# A helical minibinder on a putative pre-16S rRNA nuclease

The surface covered by this binder belonged to a putative pre-16S rRNA nuclease from Bacillota. It ran along a helical stretch with both nonpolar and charged side chains, and extended onto a short strand and neighbouring loops.

Target sequence, possibly one domain of the protein: MRILGLDVGSRTIGVACSDPLLLTAQGMETIRRQSQKKDFARLKEIIKEKDVHRVVVGKPRHMNGDYSENMEKIEQFVSELKKVLPEMEFVYWDERLTTVMATQVLMEGNVRREKRKQFVDKMAAVLILQNYLDAQGG

Starting binder, 70 residues in four helices: NEEELFEELAKAVRVNKIFRRLLQEFIYAIEYGSDDELEKVYEEYIKELKENGLEEGVEIFKRFYKFIMQ

All structures, and all judgments of whether binding rose, fell or held steady, came from computation rather than measurement. Each variant was built on and compared with the best design so far, called the template.

## Helix 2 and its surroundings

Against the target, E25R + F64I made for a worse predicted binder. The binder's Glu25 had only grazed target Leu97, Thr98 and Val100, and arginine grazed just Leu97. In helix 4, Ile64 kept phenylalanine's contact with target Phe119 and added Met123. Contacts shifted elsewhere too: binder Glu2 gained a salt bridge to target Lys122, while binder Leu9 lost target Phe119 and binder Leu23 lost target Met123. Neither substitution could be blamed individually.

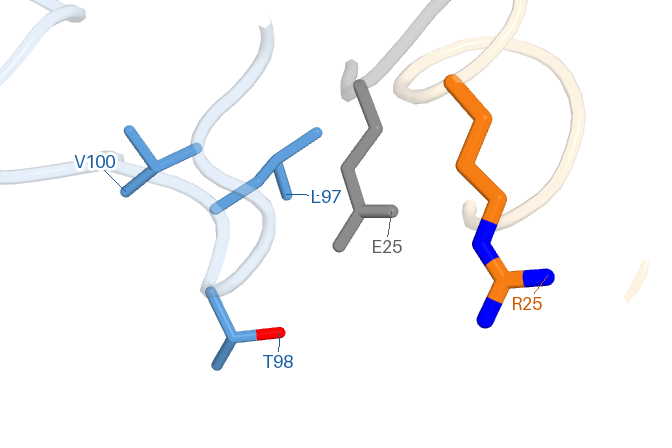
E25R beside target Leu97, Thr98 and Val100, with the old side chain gray, the new one orange and target residues blue. The close-ups each come from a single predicted structure, whose polar contacts are dashed; the text counts only contacts that most of the models share.

Under R20L, the predicted affinity moved downward. The binder's Arg20 had formed a hydrogen bond to target Asn131 and a salt bridge with Asp134. Leucine rested against target Gln130 and Asn131 but could supply neither interaction, suggesting that this polar end of the target helix needed more than nonpolar contact.

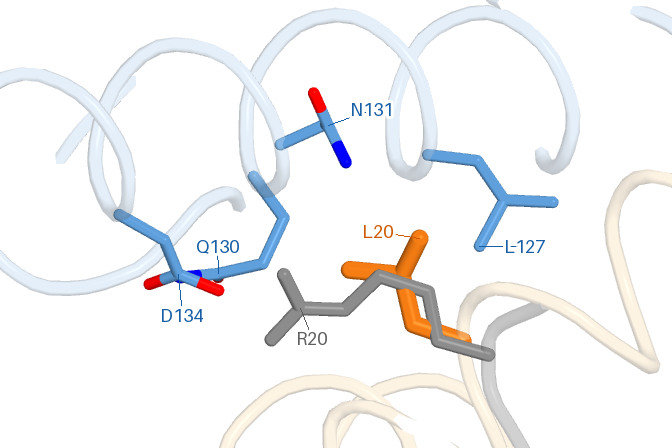
R20L with target Leu127, Gln130, Asn131 and Asp134.

## Position 6 and the patch around Phe119

With F6L in place, the binder appeared to underperform the template in the prediction. Its Phe6, in helix 1, had nestled among target Gly27, Phe119, Lys122, Met123 and Val126. Leucine no longer reached Val126, and binder Ile27 lost target Val120. The smaller side chain probably filled the site less well than a broad aromatic ring.

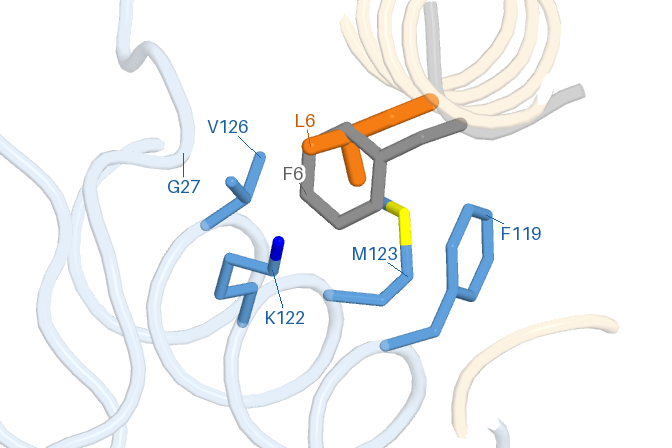
F6L among target Gly27, Phe119, Lys122, Met123 and Val126.

The F6Y change seemed to hurt predicted binding. Tyrosine kept the ring's contacts with target Phe119, Lys122, Met123 and Val126, and made a hydrogen bond to the Gly27 backbone. The contacts alone did not explain the decline, though burying a hydroxyl can cost more than its hydrogen bond repays.

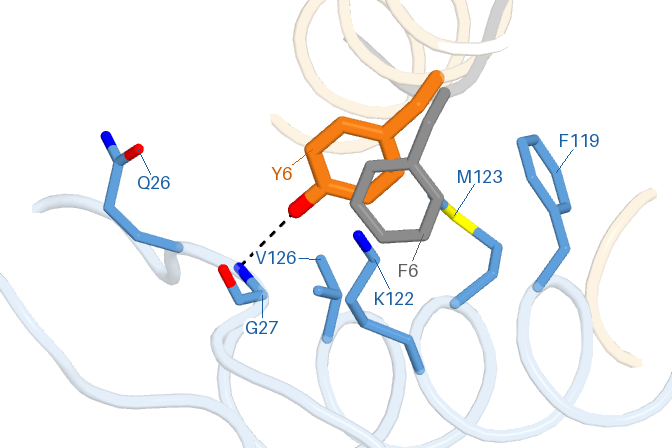
F6Y with target Gln26, Gly27, Phe119, Lys122, Met123 and Val126.

## Helix 2 and the loop that follows

The modelled interaction between the target and the G33F variant was essentially unaffected. The binder's Gly33, in the loop after helix 2, had hydrogen-bonded to target Arg113 through its backbone. Phenylalanine preserved that bond and added contacts with target Val100 and Gln104. This peripheral spot apparently had room for a ring but offered little reward for one.

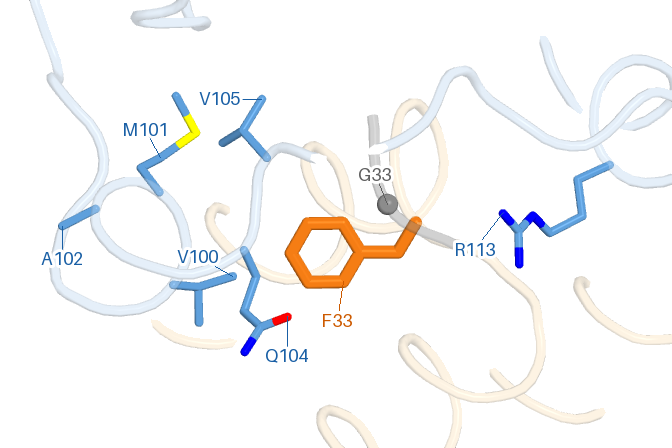
G33F near target Val100, Met101, Gln104 and Arg113.

The R20I + Q24K variant's predicted affinity for the target decreased. Binder Ile20 only skimmed the surface where arginine had bonded to target Asn131 and Asp134. Binder Lys24 kept glutamine's contact with target Leu127 and reached Glu95, but lacked its hydrogen bond to Asn131. Losing these polar links was a plausible cause, although the share of each substitution was unknown.

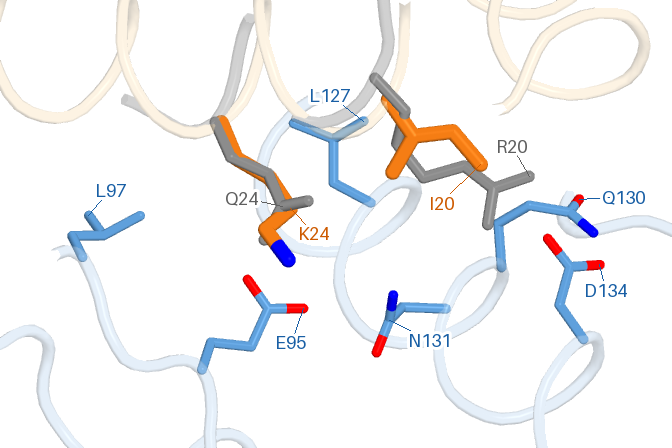
R20I + Q24K with target Glu95, Leu97, Leu127, Gln130, Asn131 and Asp134.

Against the target, Y28L left the predicted binding about the same. The binder's Tyr28 had leaned on target His62 and Met101, whereas leucine met Arg61, His62 and Leu97. These loops seemed to accept either shape, so the starting template was retained.

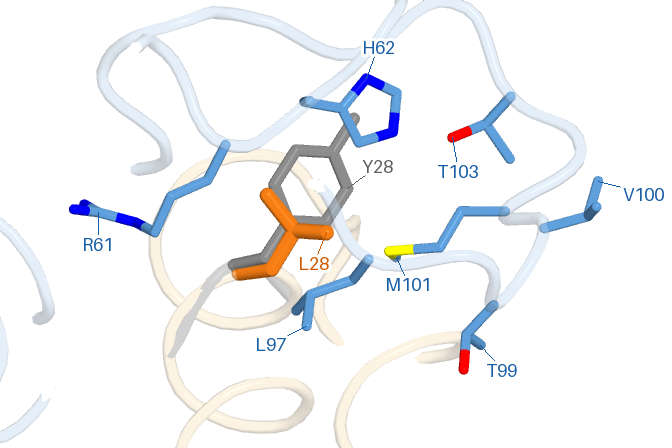
Y28L beside target Arg61, His62, Leu97 and Met101.

## Helix 1 beside the target's strand

Under A10Q + K11E, the computed affinity moved upward. The binder's Ala10 had made only glancing contact with target Met123 and Val126. The longer glutamine lay against target Gln26 and hydrogen-bonded to the Gly27 backbone, a natural partner for an amide side chain. Position 11 had no steady target contact as either lysine or glutamate. The new bond offered the more direct explanation, but an effect of the charge reversal could not be excluded. Both substitutions were carried forward into a new template.

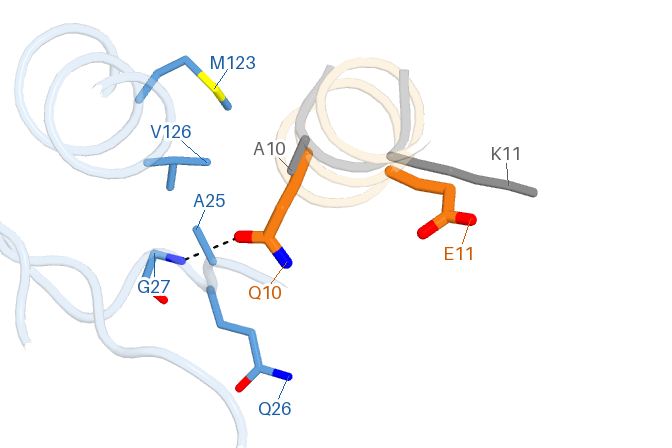
A10Q + K11E with target Ala25, Gln26, Gly27, Met123 and Val126.

With F6Y placed in this new template, the predicted binding fell far short of the template's. This time tyrosine made no hydrogen bond to target Gly27 and lost phenylalanine's contact with Val126. With binder Gln10 also directed at Gly27, there may have been even less opportunity to accommodate the hydroxyl.

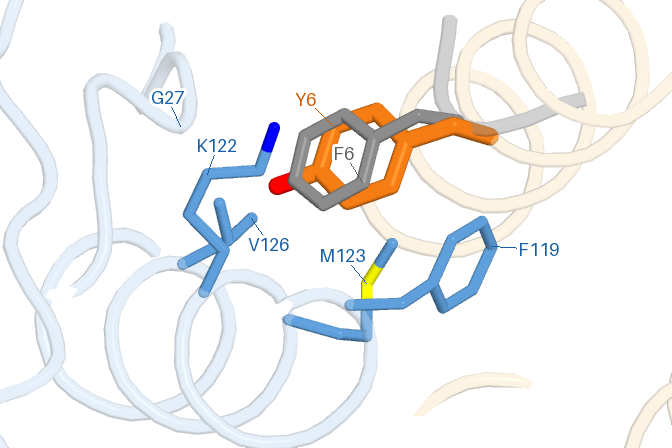
F6Y in the Gln10 template, among target Gly27, Phe119, Lys122, Met123 and Val126.

The Q10M change seemed to hurt predicted binding badly. Methionine settled against target Met123 and Val126, giving up glutamine's contact with Gln26 and its bond to Gly27. Nearby, binder Phe6 lost target Val126 and binder Glu2 lost target Phe119, and new hydrogen bonds elsewhere did not compensate. Because methionine is close to glutamine in size, the result suggested that the amide mattered at position 10.

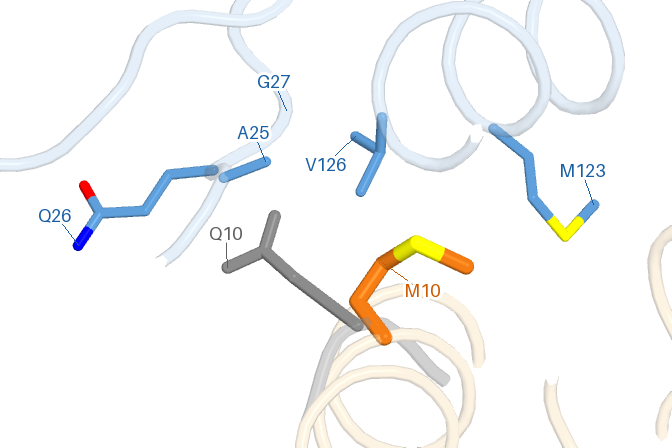
Q10M with target Ala25, Gln26, Gly27, Met123 and Val126.

## The charged flanks and the nonpolar centre

The modelled interaction between the target and the R20T + E31P variant suffered greatly. The binder's Arg20 had engaged target Gln130, Asn131 and Asp134, while the short threonine merely brushed Leu127. Proline removed binder Glu31's salt bridge to target Arg61, along with its proximity to the like-charged Asp121, and only grazed Met107. Binder Gln24 also lost its bond to target Asn131. Both ends of helix 2 thus lost polar anchors, and proline may have distorted the helix as well, but these effects could not be separated.

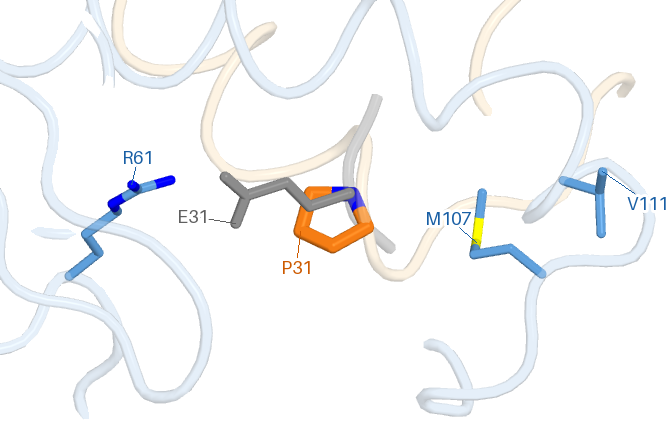
E31P with target Arg61, Met107 and Val111.

The F6Q variant's predicted affinity for the target decreased sharply. Its placement on the target was too uncertain for new contacts to be described. A flexible, polar side chain was presumably a poor replacement for the ring that had lain among target Phe119, Met123 and Val126.

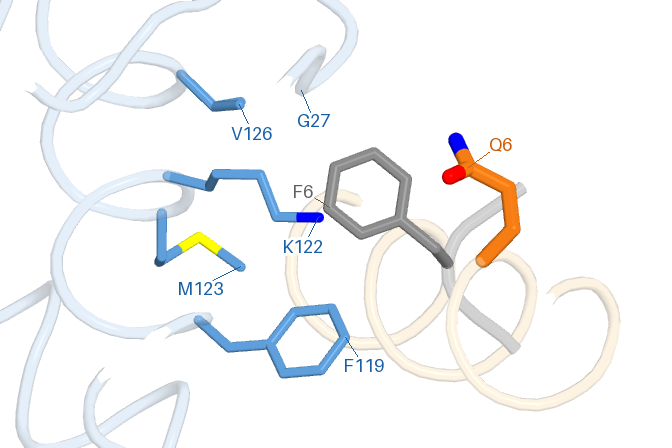
F6Q with target Gly27, Phe119, Lys122, Met123 and Val126.

Against the target, L9H made for a much worse predicted binder. The binder's Leu9, about a helical turn from Phe6, had covered target Phe119 and Met123. This variant also yielded no reliable bound arrangement, so one could only infer that histidine's polar ring suited that greasy surface poorly.

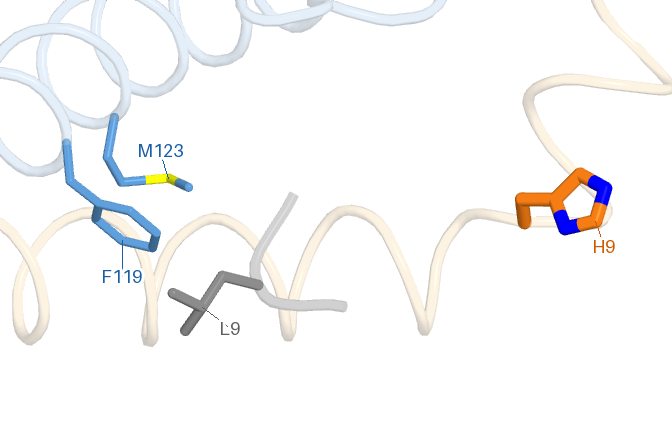
L9H laid onto the template's pose, beside target Phe119 and Met123.

Under R20V + F64Y, the predicted affinity moved steeply downward. Binder Val20 made only faint contact with target Leu127 and Gln130, leaving arginine's bonds to Asn131 and Asp134 unmade. Binder Lys17 picked up a salt bridge to target Asp134, but binder Gln24 again lost its bond to target Asn131. Binder Tyr64 touched target Phe119 as phenylalanine had. The result fitted the earlier replacements of Arg20, though the added hydroxyl at position 64 might have contributed.

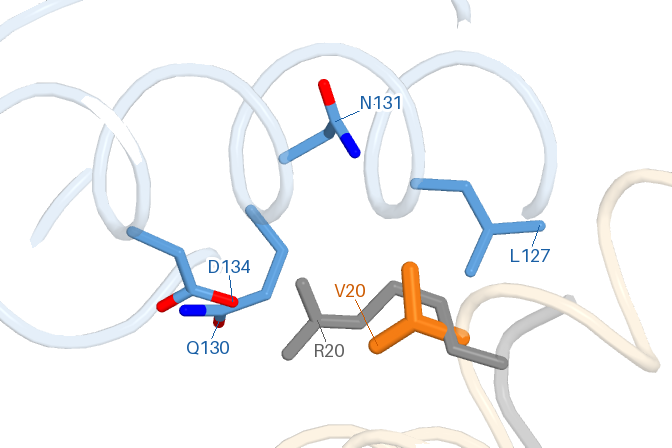
R20V with target Leu127, Gln130, Asn131 and Asp134.

## The rim of the interface and helix 4

With R14N in place, the binder was predicted to outbind the template. Its Arg14, in helix 1, had lain against target Thr24 and Gln130 without hydrogen bonding. Asparagine kept the Thr24 contact and formed hydrogen bonds to the target's Ala25 backbone and to Gln130. The short amide seemed well sized to bridge the target's strand and helix. R14N was carried forward, and this variant became the template.

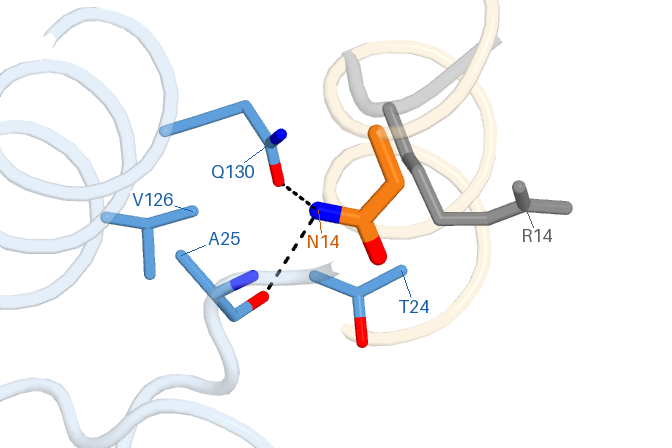
R14N with target Thr24, Ala25, Val126 and Gln130.

The I60L change seemed to do next to nothing to predicted binding. Neither side chain at this helix 4 position made steady contact with the target. A few contacts shifted elsewhere, including a new hydrogen bond from binder Tyr28 to target Glu95, but the outcome was in keeping with a conservative exchange away from the interface.

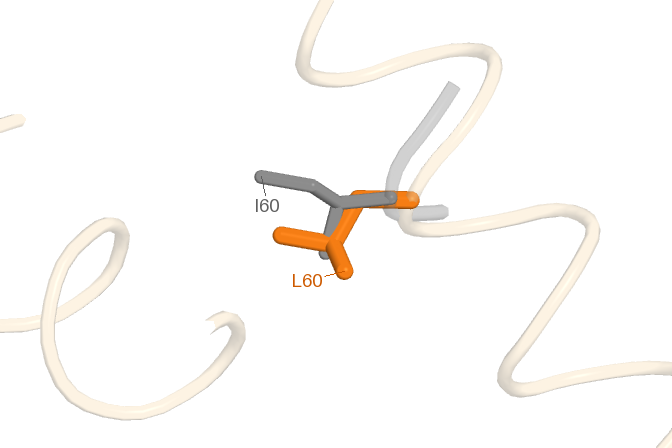
I60L, with no target residue near enough to be drawn.

The modelled interaction between the target and the I30L + E31D variant was largely unaffected. In this template, binder Ile30 had no steady target contact, whereas leucine reached target Val120. Binder Asp31 kept glutamate's salt bridge to target Arg61 and added a hydrogen bond to His62, while binder Glu37 lost target Met101. The added contacts brought no clear net gain, and the template stayed as it was.

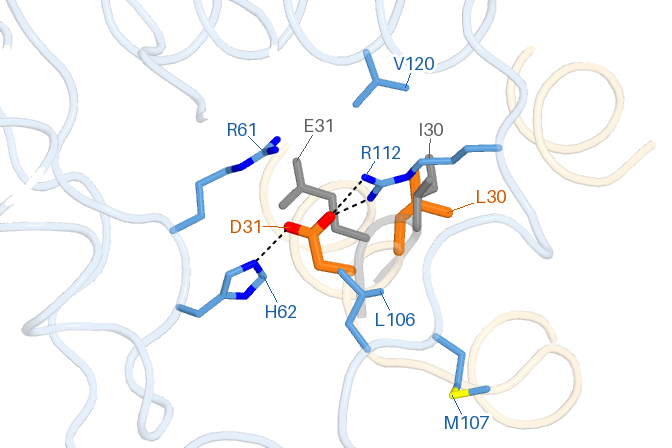
I30L + E31D with target Arg61, His62, Leu106, Met107, Arg112 and Val120.

## The interface as a whole

The best design carried A10Q + K11E + R14N, all in helix 1. It was predicted to bind better than the starting design, and its interface was modelled with confidence.

Final binder: NEEELFEELQEAVNVNKIFRRLLQEFIYAIEYGSDDELEKVYEEYIKELKENGLEEGVEIFKRFYKFIMQ

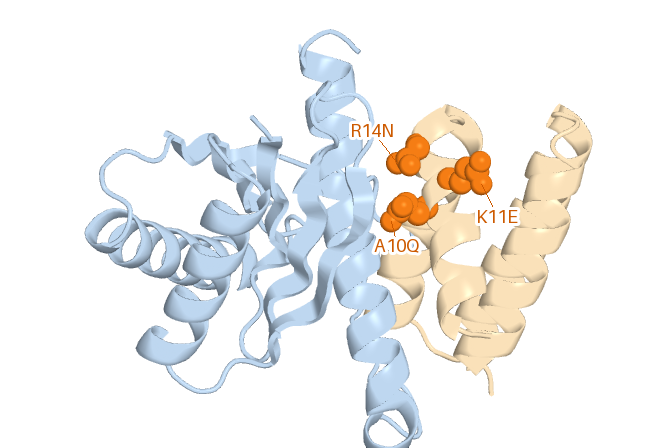
The final complex, with the target pale blue, the binder pale orange and the side chains that differ from the start as orange spheres.

The predictions favored a nonpolar centre over target Phe119, Met123 and Val126. Binder position 6 did best with phenylalanine, ahead of leucine, tyrosine and glutamine, and position 9 strongly preferred leucine to histidine. Binder Leu5, Leu23, Ile27, Phe64 and Phe67 also lay against this helical face, though none was varied alone.

Around that centre, the predictions favored well-placed polar groups: an amide at binder position 10 for the target's Gly27 backbone, asparagine at 14 for target Ala25 and Gln130, and arginine at 20 for target Asn131 and Asp134. Binder Gln24 beside target Asn131 and an acidic residue at binder position 31 facing target Arg61 looked worth keeping, although the evidence came only from paired substitutions. Binder positions 28, 33 and 60 tolerated the changes tried. What the predictions argued against was shrinking Phe6, putting polar groups into the nonpolar centre, and trading the hydrogen bonds of Gln10 or Arg20 for nonpolar contact.